# Designing a minibinder against the phosphatase YwlE

The target is the low molecular weight protein-tyrosine-phosphatase YwlE from Peptoniphilus: MKVLYICTGNTCRSPMAKLLAEVEADKKGIALSARSRGMAAHEGDALSMGALKVLAEEGIDGSFHRAKTVTDEDIEWADVIYAMTHTMAENLKRGWPQAADKIRPFAEIDIVDPFGGSLEIYRRAKDRIKETIEENMKGEAE

The starting binder has 91 residues: MKRYALAMLEVDEKNGEQRLSPIFFSPAGLSEKEFEKARKKAEKKAEEIGKKKGKKYKPYGVEEITDELFKELENDEDFKKKFNVILLDLD

Structure prediction before any mutation:
């Protein structure tokens, strides 16, 4: 299954979601191909220091991530598109109305943007992302 | 007071693999001129490390971080070892 995770800058939430989903899929034996993109990324940016740290606590090396803005090709490639907020999901549907049926908010309650926050805020975001991935994969398996 | 994380990308010349190392932390409260000095010093130090280790380094990212996040990362020995953290001194 091809999954696309989208946030604004592609330096916090969406790359964390991609990397955590890859680990969870491998653990469950689920075939996953994942991408993460931003609505307005500064191309080539590294993960934020907080994201880098909380992923390292999970045994995940985020140091190779390079931020990218979403393209038409990414939208076409995906079977499912998770936008990190409800507002982003609606904006994506307006921009790509032909893909609206595969665009969804990532979580029922939006995950707080941890950028510029404390490590605790980054950990809460990471924990919420892990939980949401497990819920989303459980729904897909059923 | 503002601090900056100045990240370098280490490039393994044998296989082209890249990783984020080293990460430099600037002093707090830099003027724009002092930030440019810090950035140049970080690049020069990374070049010196590269000559010593047989690795290439290039500038990768700059992030303004809070004092709270800086203190948490500076006190994390595993993080500092993994990313080869270096505290810059402009003097």

The target site centers on a helix bearing Met49, Gly50, Leu52 and Lys53. Nearby loops present Asp45, Ala46, Ser63 and Arg66, while Gly116 and Gly117 lead toward another helix carrying Leu119.

All structures and binding effects here come from computation, not experiment. Each design adds mutations to the working design, meaning the best binder so far, and is compared with it.

## 1. What happens with proline in place of Glu63 and tyrosine in place of Phe79?

The pair is computed to be strongly unfavorable. Binder Glu63 originally hydrogen-bonds to the backbone of target Met49, and binder Phe79 rests against target Leu52 and Lys53. Proline cannot make that bond and may distort the strand, but no reliable complex emerges to confirm this.

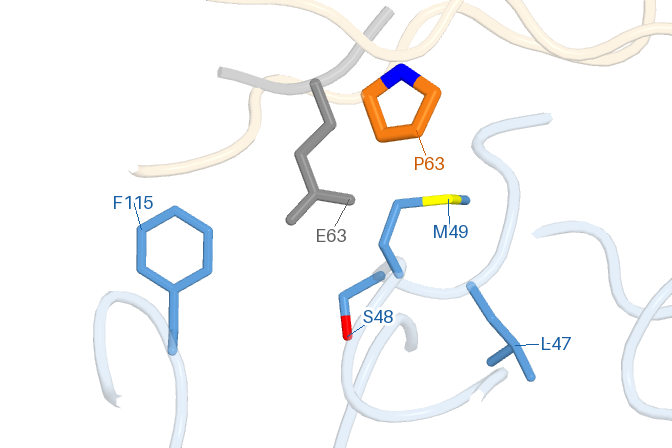
Proline in place of Glu63, with the old side chain gray, the new one orange, and target residues including Ser48 and Met49 blue. Dashes in these pictures mark polar contacts in a single prediction; the text goes by what most predictions agree on, which may be fewer bonds.

## 2. What about isoleucine in place of Leu20 and alanine in place of Leu69?

This design is computed to be highly unfavorable, and its placement is uncertain. In the working design, Leu20 meets target Ser63, and Leu69 covers target Gly50 and Leu119. Alanine may be too short for that patch, though neither mutation is tested alone.

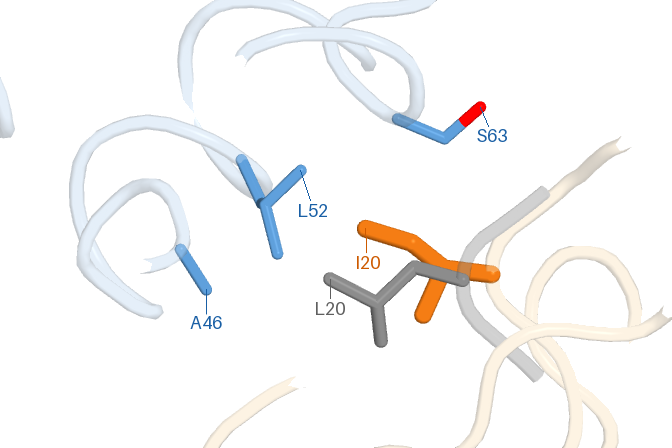
Isoleucine in place of Leu20, near target Ala46, Leu52 and Ser63.

## 3. How does glutamine fare in place of both Tyr60 and Phe79?

The result is computed to be very unfavorable. The original rings lie against the target, at Ala46 and Arg66 and at Leu52 and Lys53 respectively. Flexible, polar glutamines probably replace that surface poorly, although their contacts cannot be modelled reliably.

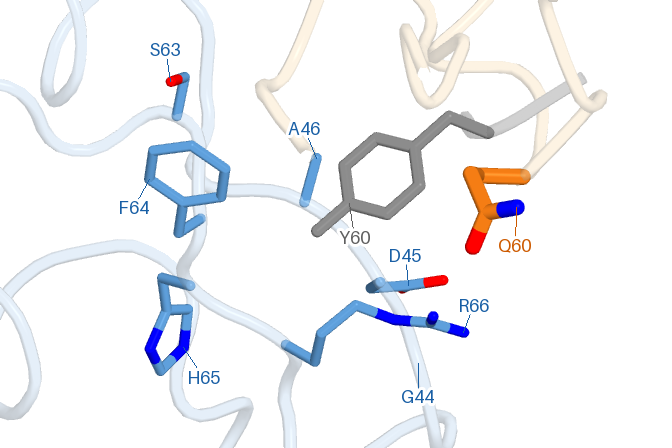
Glutamine in place of Tyr60, overlaid on the earlier pose near target Ala46, His65 and Arg66.

## 4. What follows from isoleucine in place of Pro22 and tyrosine in place of Leu69?

Together they are computed to be favorable, and both enter the working design. Binder Tyr69 keeps the contact with target Leu119, reaches target Met49 and Lys53, and hydrogen-bonds to the Met49 backbone. Binder Ile22 has no steady target contact but may suit its strand better than proline. Either mutation could be responsible.

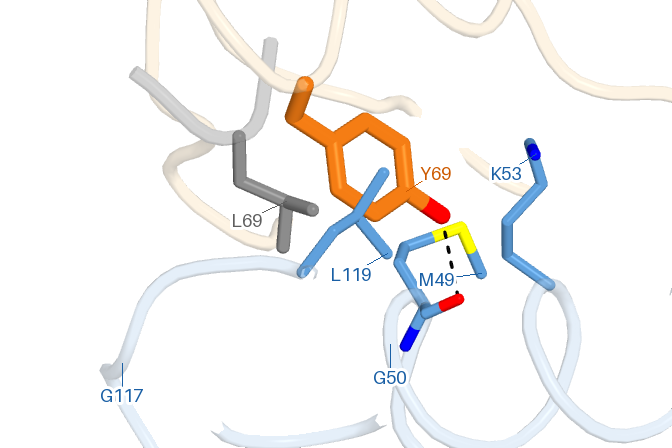
Tyrosine in place of Leu69, among target Met49, Lys53 and Leu119.

## 5. What of histidine in place of Arg19 and tryptophan in place of Glu63?

These mutations are computed to be sharply unfavorable, leaving no dependable model of the complex. Beforehand, binder Arg19 lies along target Ser63 and Phe64, and binder Glu63 bonds to the backbone of target Met49. Bulky tryptophan may disrupt that polar contact.

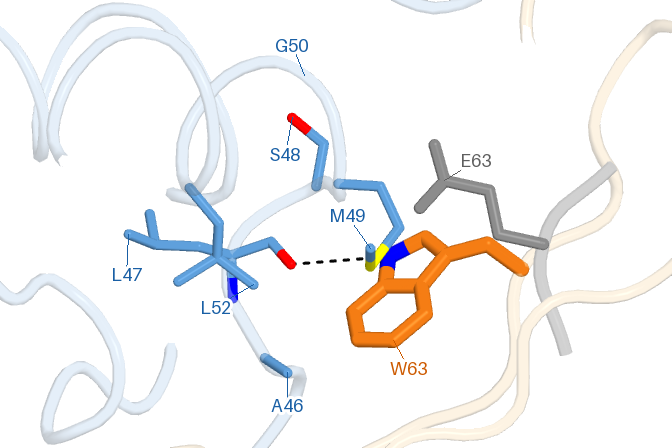
Tryptophan in place of Glu63, beside target Ser48 and Met49.

## 6. What do glutamate in place of Gln18 and leucine in place of Lys82 do?

Their effect is computed to be unfavorable. Binder Leu82 touches target Ala56 and Asp61 but gives up lysine's salt bridge to that aspartate, a plausible cost. Binder Tyr69 also moves its hydrogen bond from target Met49 to Gly117, while binder position 18 stays peripheral.

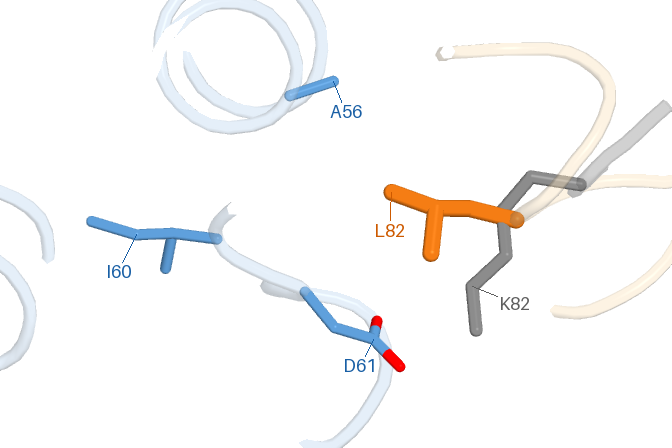
Leucine in place of Lys82, near target Ala56 and Asp61.

## 7. What comes of lysine in place of Gln18, tryptophan in place of Glu68 and arginine in place of Glu72?

The trio is computed to be strongly unfavorable. Binder Gln18 and Glu68 only graze the target, whereas binder Glu72 touches target Leu119 and forms a salt bridge with target Arg123. Reversing its charge could cause repulsion there, but target Glu57 is also close, and the new arrangement is too uncertain to settle the cause.

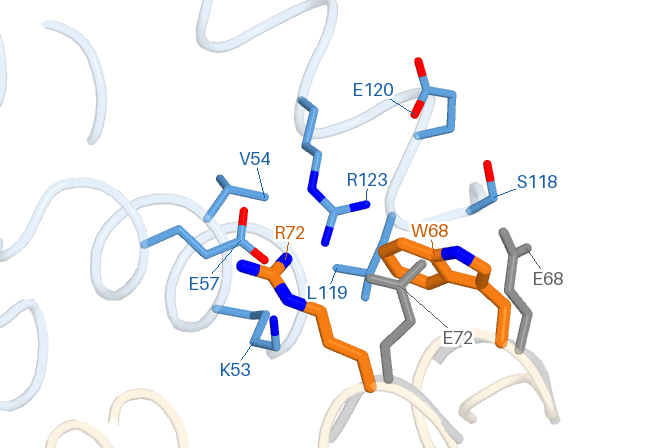
Arginine in place of Glu72 and tryptophan in place of Glu68, overlaid on the earlier pose near target Glu57, Leu119 and Arg123.

## 8. How about isoleucine in place of Leu20 and lysine in place of Tyr60?

Computed to be favorable, this becomes the working design. Binder Lys60 trades tyrosine's hydrogen bonds to target Asp45 and Ala46 for a salt bridge with Asp45. Binder Ile20 retains target Leu52 and Ser63 as partners and adds Ala46. Charge pairing and extra nonpolar contact may both contribute.

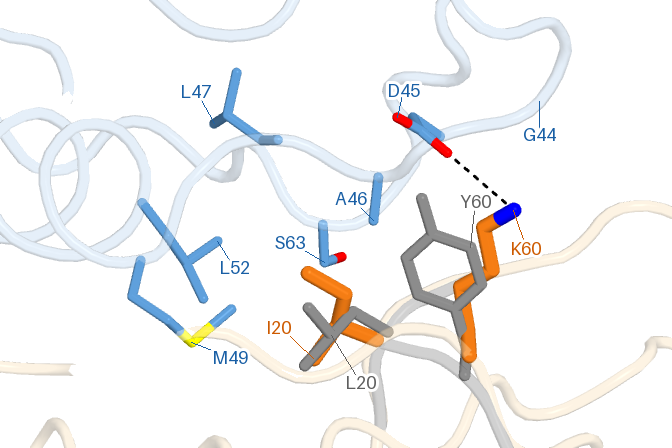
Isoleucine in place of Leu20 and lysine in place of Tyr60, near target Asp45, Ala46, Leu52 and Ser63.

## 9. What happens with lysine in place of Arg39 and proline in place of Thr66?

The combination is computed to be very unfavorable, with no trustworthy placement on the target. Binder Arg39 has no lasting target contact to lose, and binder Thr66 merely brushes target Gly117. The contacts do not explain the result.

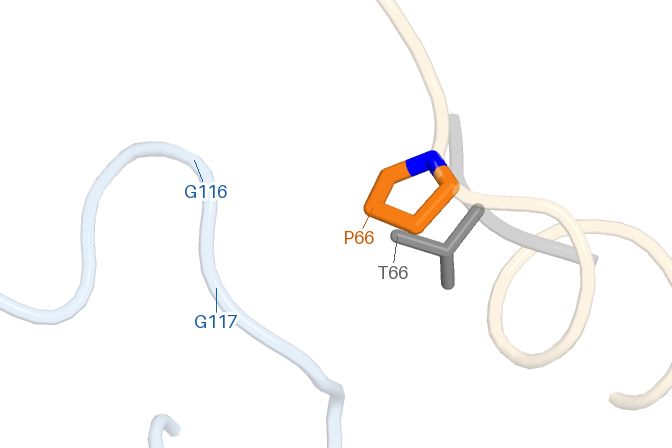
Proline in place of Thr66, beside target Gly116 and Gly117.

## 10. What about aspartate in place of Glu34, leucine in place of Lys60 and proline in place of Thr66?

This set is computed to be highly unfavorable. Binder Leu60 loses the salt bridge to target Asp45, instead meeting target Ala46 and Arg66. The binder shifts, and its residues 17 to 19 lose contacts with target Ser63, Phe64 and Arg66, which may add to the cost. Binder positions 34 and 66 make little or no contact.

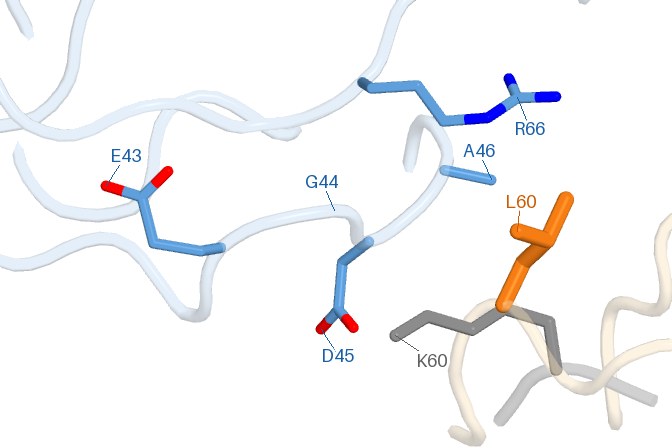
Leucine in place of Lys60, near target Asp45, Ala46 and Arg66.

## 11. How do lysine in place of Glu13 and leucine in place of Lys60 fare?

They too are computed to be strongly unfavorable. Binder Leu60 again exchanges the salt bridge for a backbone hydrogen bond with target Ala46, and binder position 13 has no steady target partner. The lost charge pair may matter in this setting, but leucine's effect is not isolated.

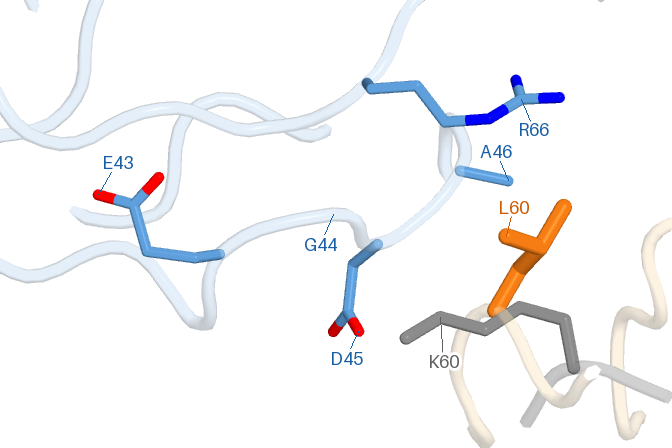
Leucine in place of Lys60, with target Asp45, Ala46 and Arg66.

## 12. What does leucine do in place of Ile20, Lys60 and Tyr69?

The three leucines are computed to be favorable and are carried forward, restoring the starting residues at positions 20 and 69. Binder Leu60 makes the backbone hydrogen bond with target Ala46. Binder Leu69 gives up tyrosine's contacts with target Met49 and Lys53, but binder Leu73 now reaches both, and binder Ile22 meets Met49. This repacking suggests that the value of Leu60 depends on the rest of the interface.

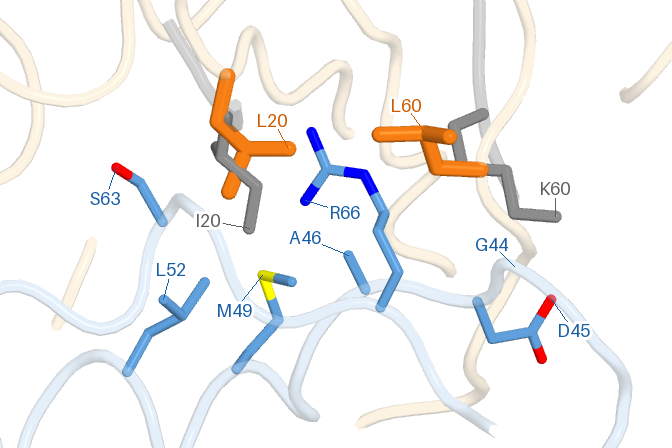
Leucine in place of Ile20 and Lys60, near target Ala46, Leu52, Ser63 and Arg66.

## 13. What follows from tyrosine in place of Arg3 and proline in place of Thr66?

The pair is computed to be favorable and joins the working design. Binder Pro66 settles against target Gly116 and Gly117, which threonine only skims, and binder Phe24 gains contact with target Met49. Glycines leave backbone exposed, which may suit a proline ring, though designs 9 and 10 show that this is no guarantee. Binder Tyr3 makes no steady contact but could contribute indirectly.

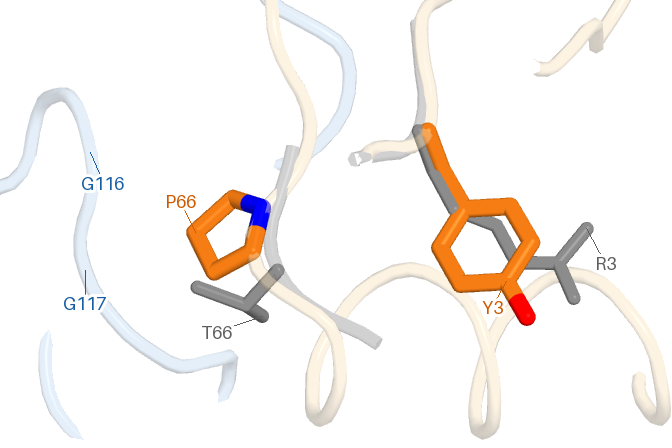
Proline in place of Thr66 and tyrosine in place of Arg3, with target Gly116 and Gly117.

## 14. What of glutamate in place of Gln18, leucine in place of Lys71 and aspartate in place of Glu72?

The effect is computed to be about neutral, so the working design stays. Binder Asp72 preserves both the charge and the contact with target Leu119, and the other two positions hardly engage the target.

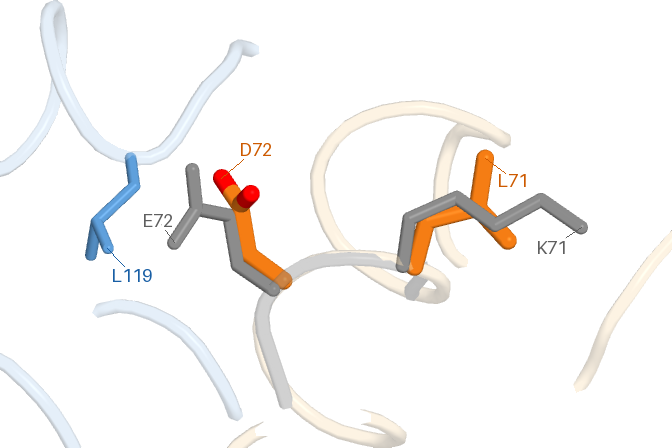
Aspartate in place of Glu72 and leucine in place of Lys71, with target Leu119.

## 15. How about tryptophan in place of both Glu63 and Phe79, with asparagine in place of Pro66?

This design is computed to be very unfavorable. Binder Trp63 reaches target Asp45 and Ala46 but loses the hydrogen bond to the Met49 backbone. Binder Trp79 leaves target Leu52, and binder Asn66 leaves target Gly116. The added bulk apparently fails to make up for these losses.

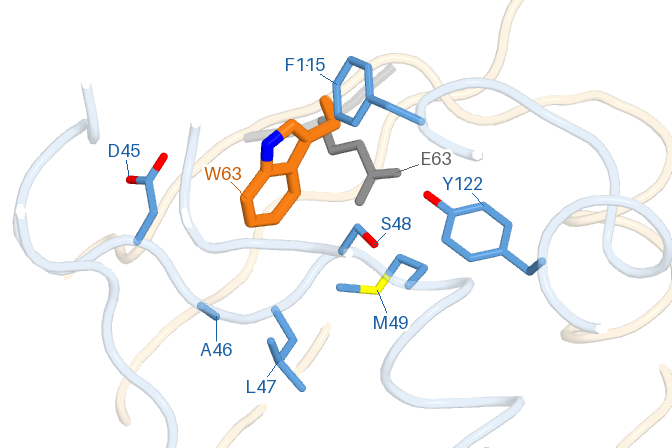
Tryptophan in place of Glu63, among target Asp45, Ala46, Met49 and Phe115.

## 16. What comes of glutamate in place of Gln18 and glycine in place of Ala38?

The outcome is computed to be essentially unchanged, and neither is kept. Binder position 18 just grazes target Phe64 with either side chain, and binder position 38 has no steady target contact, which probably explains the tolerance.

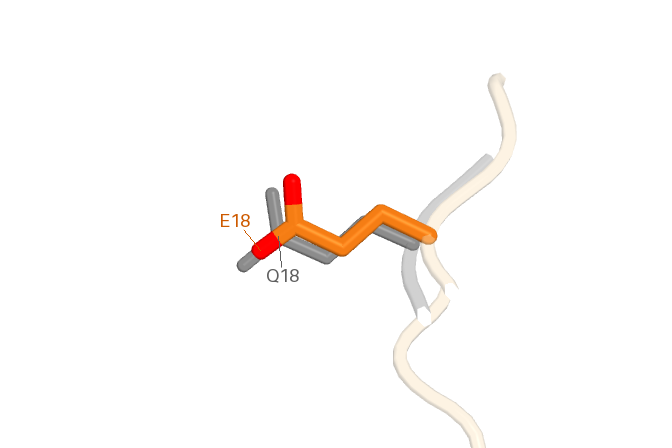
Glutamate in place of Gln18, with no target residue close enough to draw.

## 17. What do valine in place of Ile22 and aspartate in place of Leu30 do?

They are computed to be roughly neutral and are not adopted. Valine, branched and nonpolar like isoleucine, still touches target Met49. Binder position 30 lies in a loop without steady target contact.

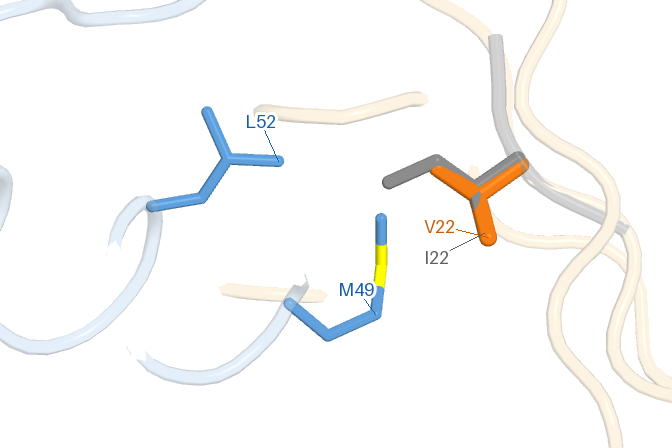
Valine in place of Ile22, near target Met49 and Leu52.

## 18. What happens with asparagine in place of Leu69 and leucine in place of Phe79?

Together these are computed to be sharply unfavorable. Binder Asn69 hydrogen-bonds to the backbone of target Gly117 and Leu119, but binder Leu79 loses the ring's contacts with target Leu52 and Lys53, and the binder shifts. The new polar bonds seem not to repay the lost nonpolar contact.

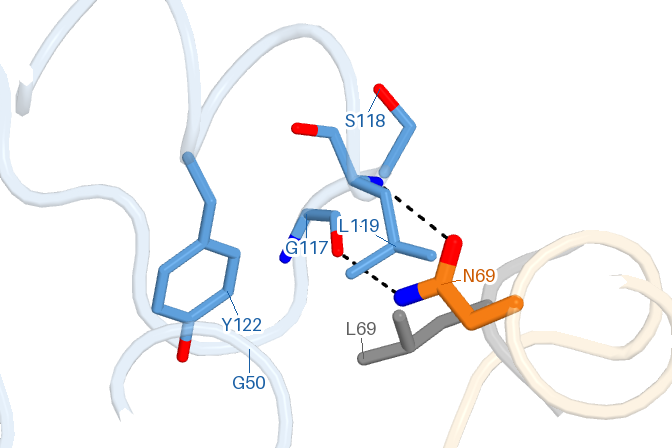
Asparagine in place of Leu69, near target Gly117, Ser118 and Leu119.

## 19. How do alanine in place of Leu20 and aspartate in place of Gly61 fare?

The result is computed to be strongly unfavorable. Binder Ala20 still meets target Ser63 but no longer reaches target Leu52, while binder Asp61 brings a negative charge close to target Asp45. Lost packing, repulsion or both could be responsible.

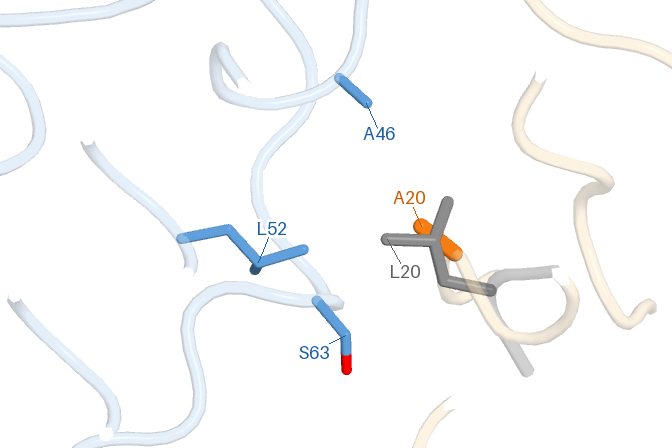
Alanine in place of Leu20, near target Ala46, Leu52 and Ser63.

## Which design is best overall?

Design 13 is computed to be far more favorable than the start, and its interface is predicted with confidence. It carries tyrosine in place of Arg3, isoleucine in place of Pro22, leucine in place of Tyr60 and proline in place of Thr66.

Its sequence is: MKYYALAMLEVDEKNGEQRLSIIFFSPAGLSEKEFEKARKKAEKKAEEIGKKKGKKYKPLGVEEIPDELFKELENDEDFKKKFNVILLDLD

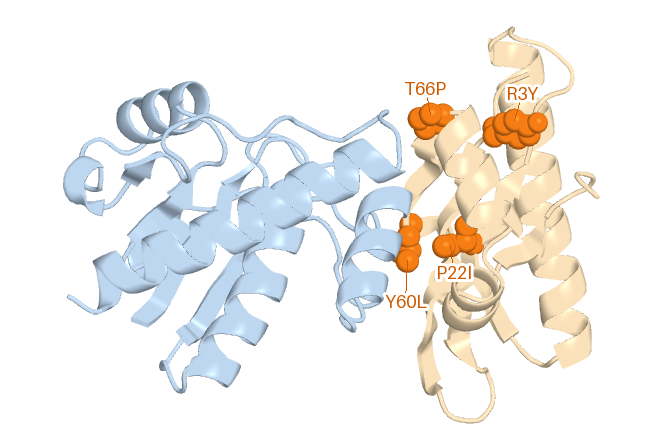
The final complex, with the target pale blue, the binder pale orange and side chains that differ from the start as orange spheres.

## What does this target want from a binder?

The predictions favor a nonpolar surround for target Met49, supplied by binder Ala5, Ile22, Phe24, Ile65 and Leu73, with valine also tolerated at 22. Target Leu52 is covered by leucine or isoleucine at binder position 20 and phenylalanines at 79 and 83. In the best design, binder Leu69 meets target Gly50 and Leu119, and binder Pro66 lies against target Gly116 and Gly117.

Polar contacts border this patch: binder Glu63 hydrogen-bonds to the backbone of target Met49, binder Asp76 pairs with target Lys53, and binder Lys82 sits by target Asp61. Binder position 60 appears to depend on context, with lysine favored alongside Ile20 and Tyr69, and leucine alongside Leu20 and Leu69.

The predictions disfavor designs that replace binder Glu63, Phe79 or Lys82, shrink position 20 or 69 below leucine's size, or put an acid at position 61 beside target Asp45. Because every design combines mutations, these preferences remain inferences.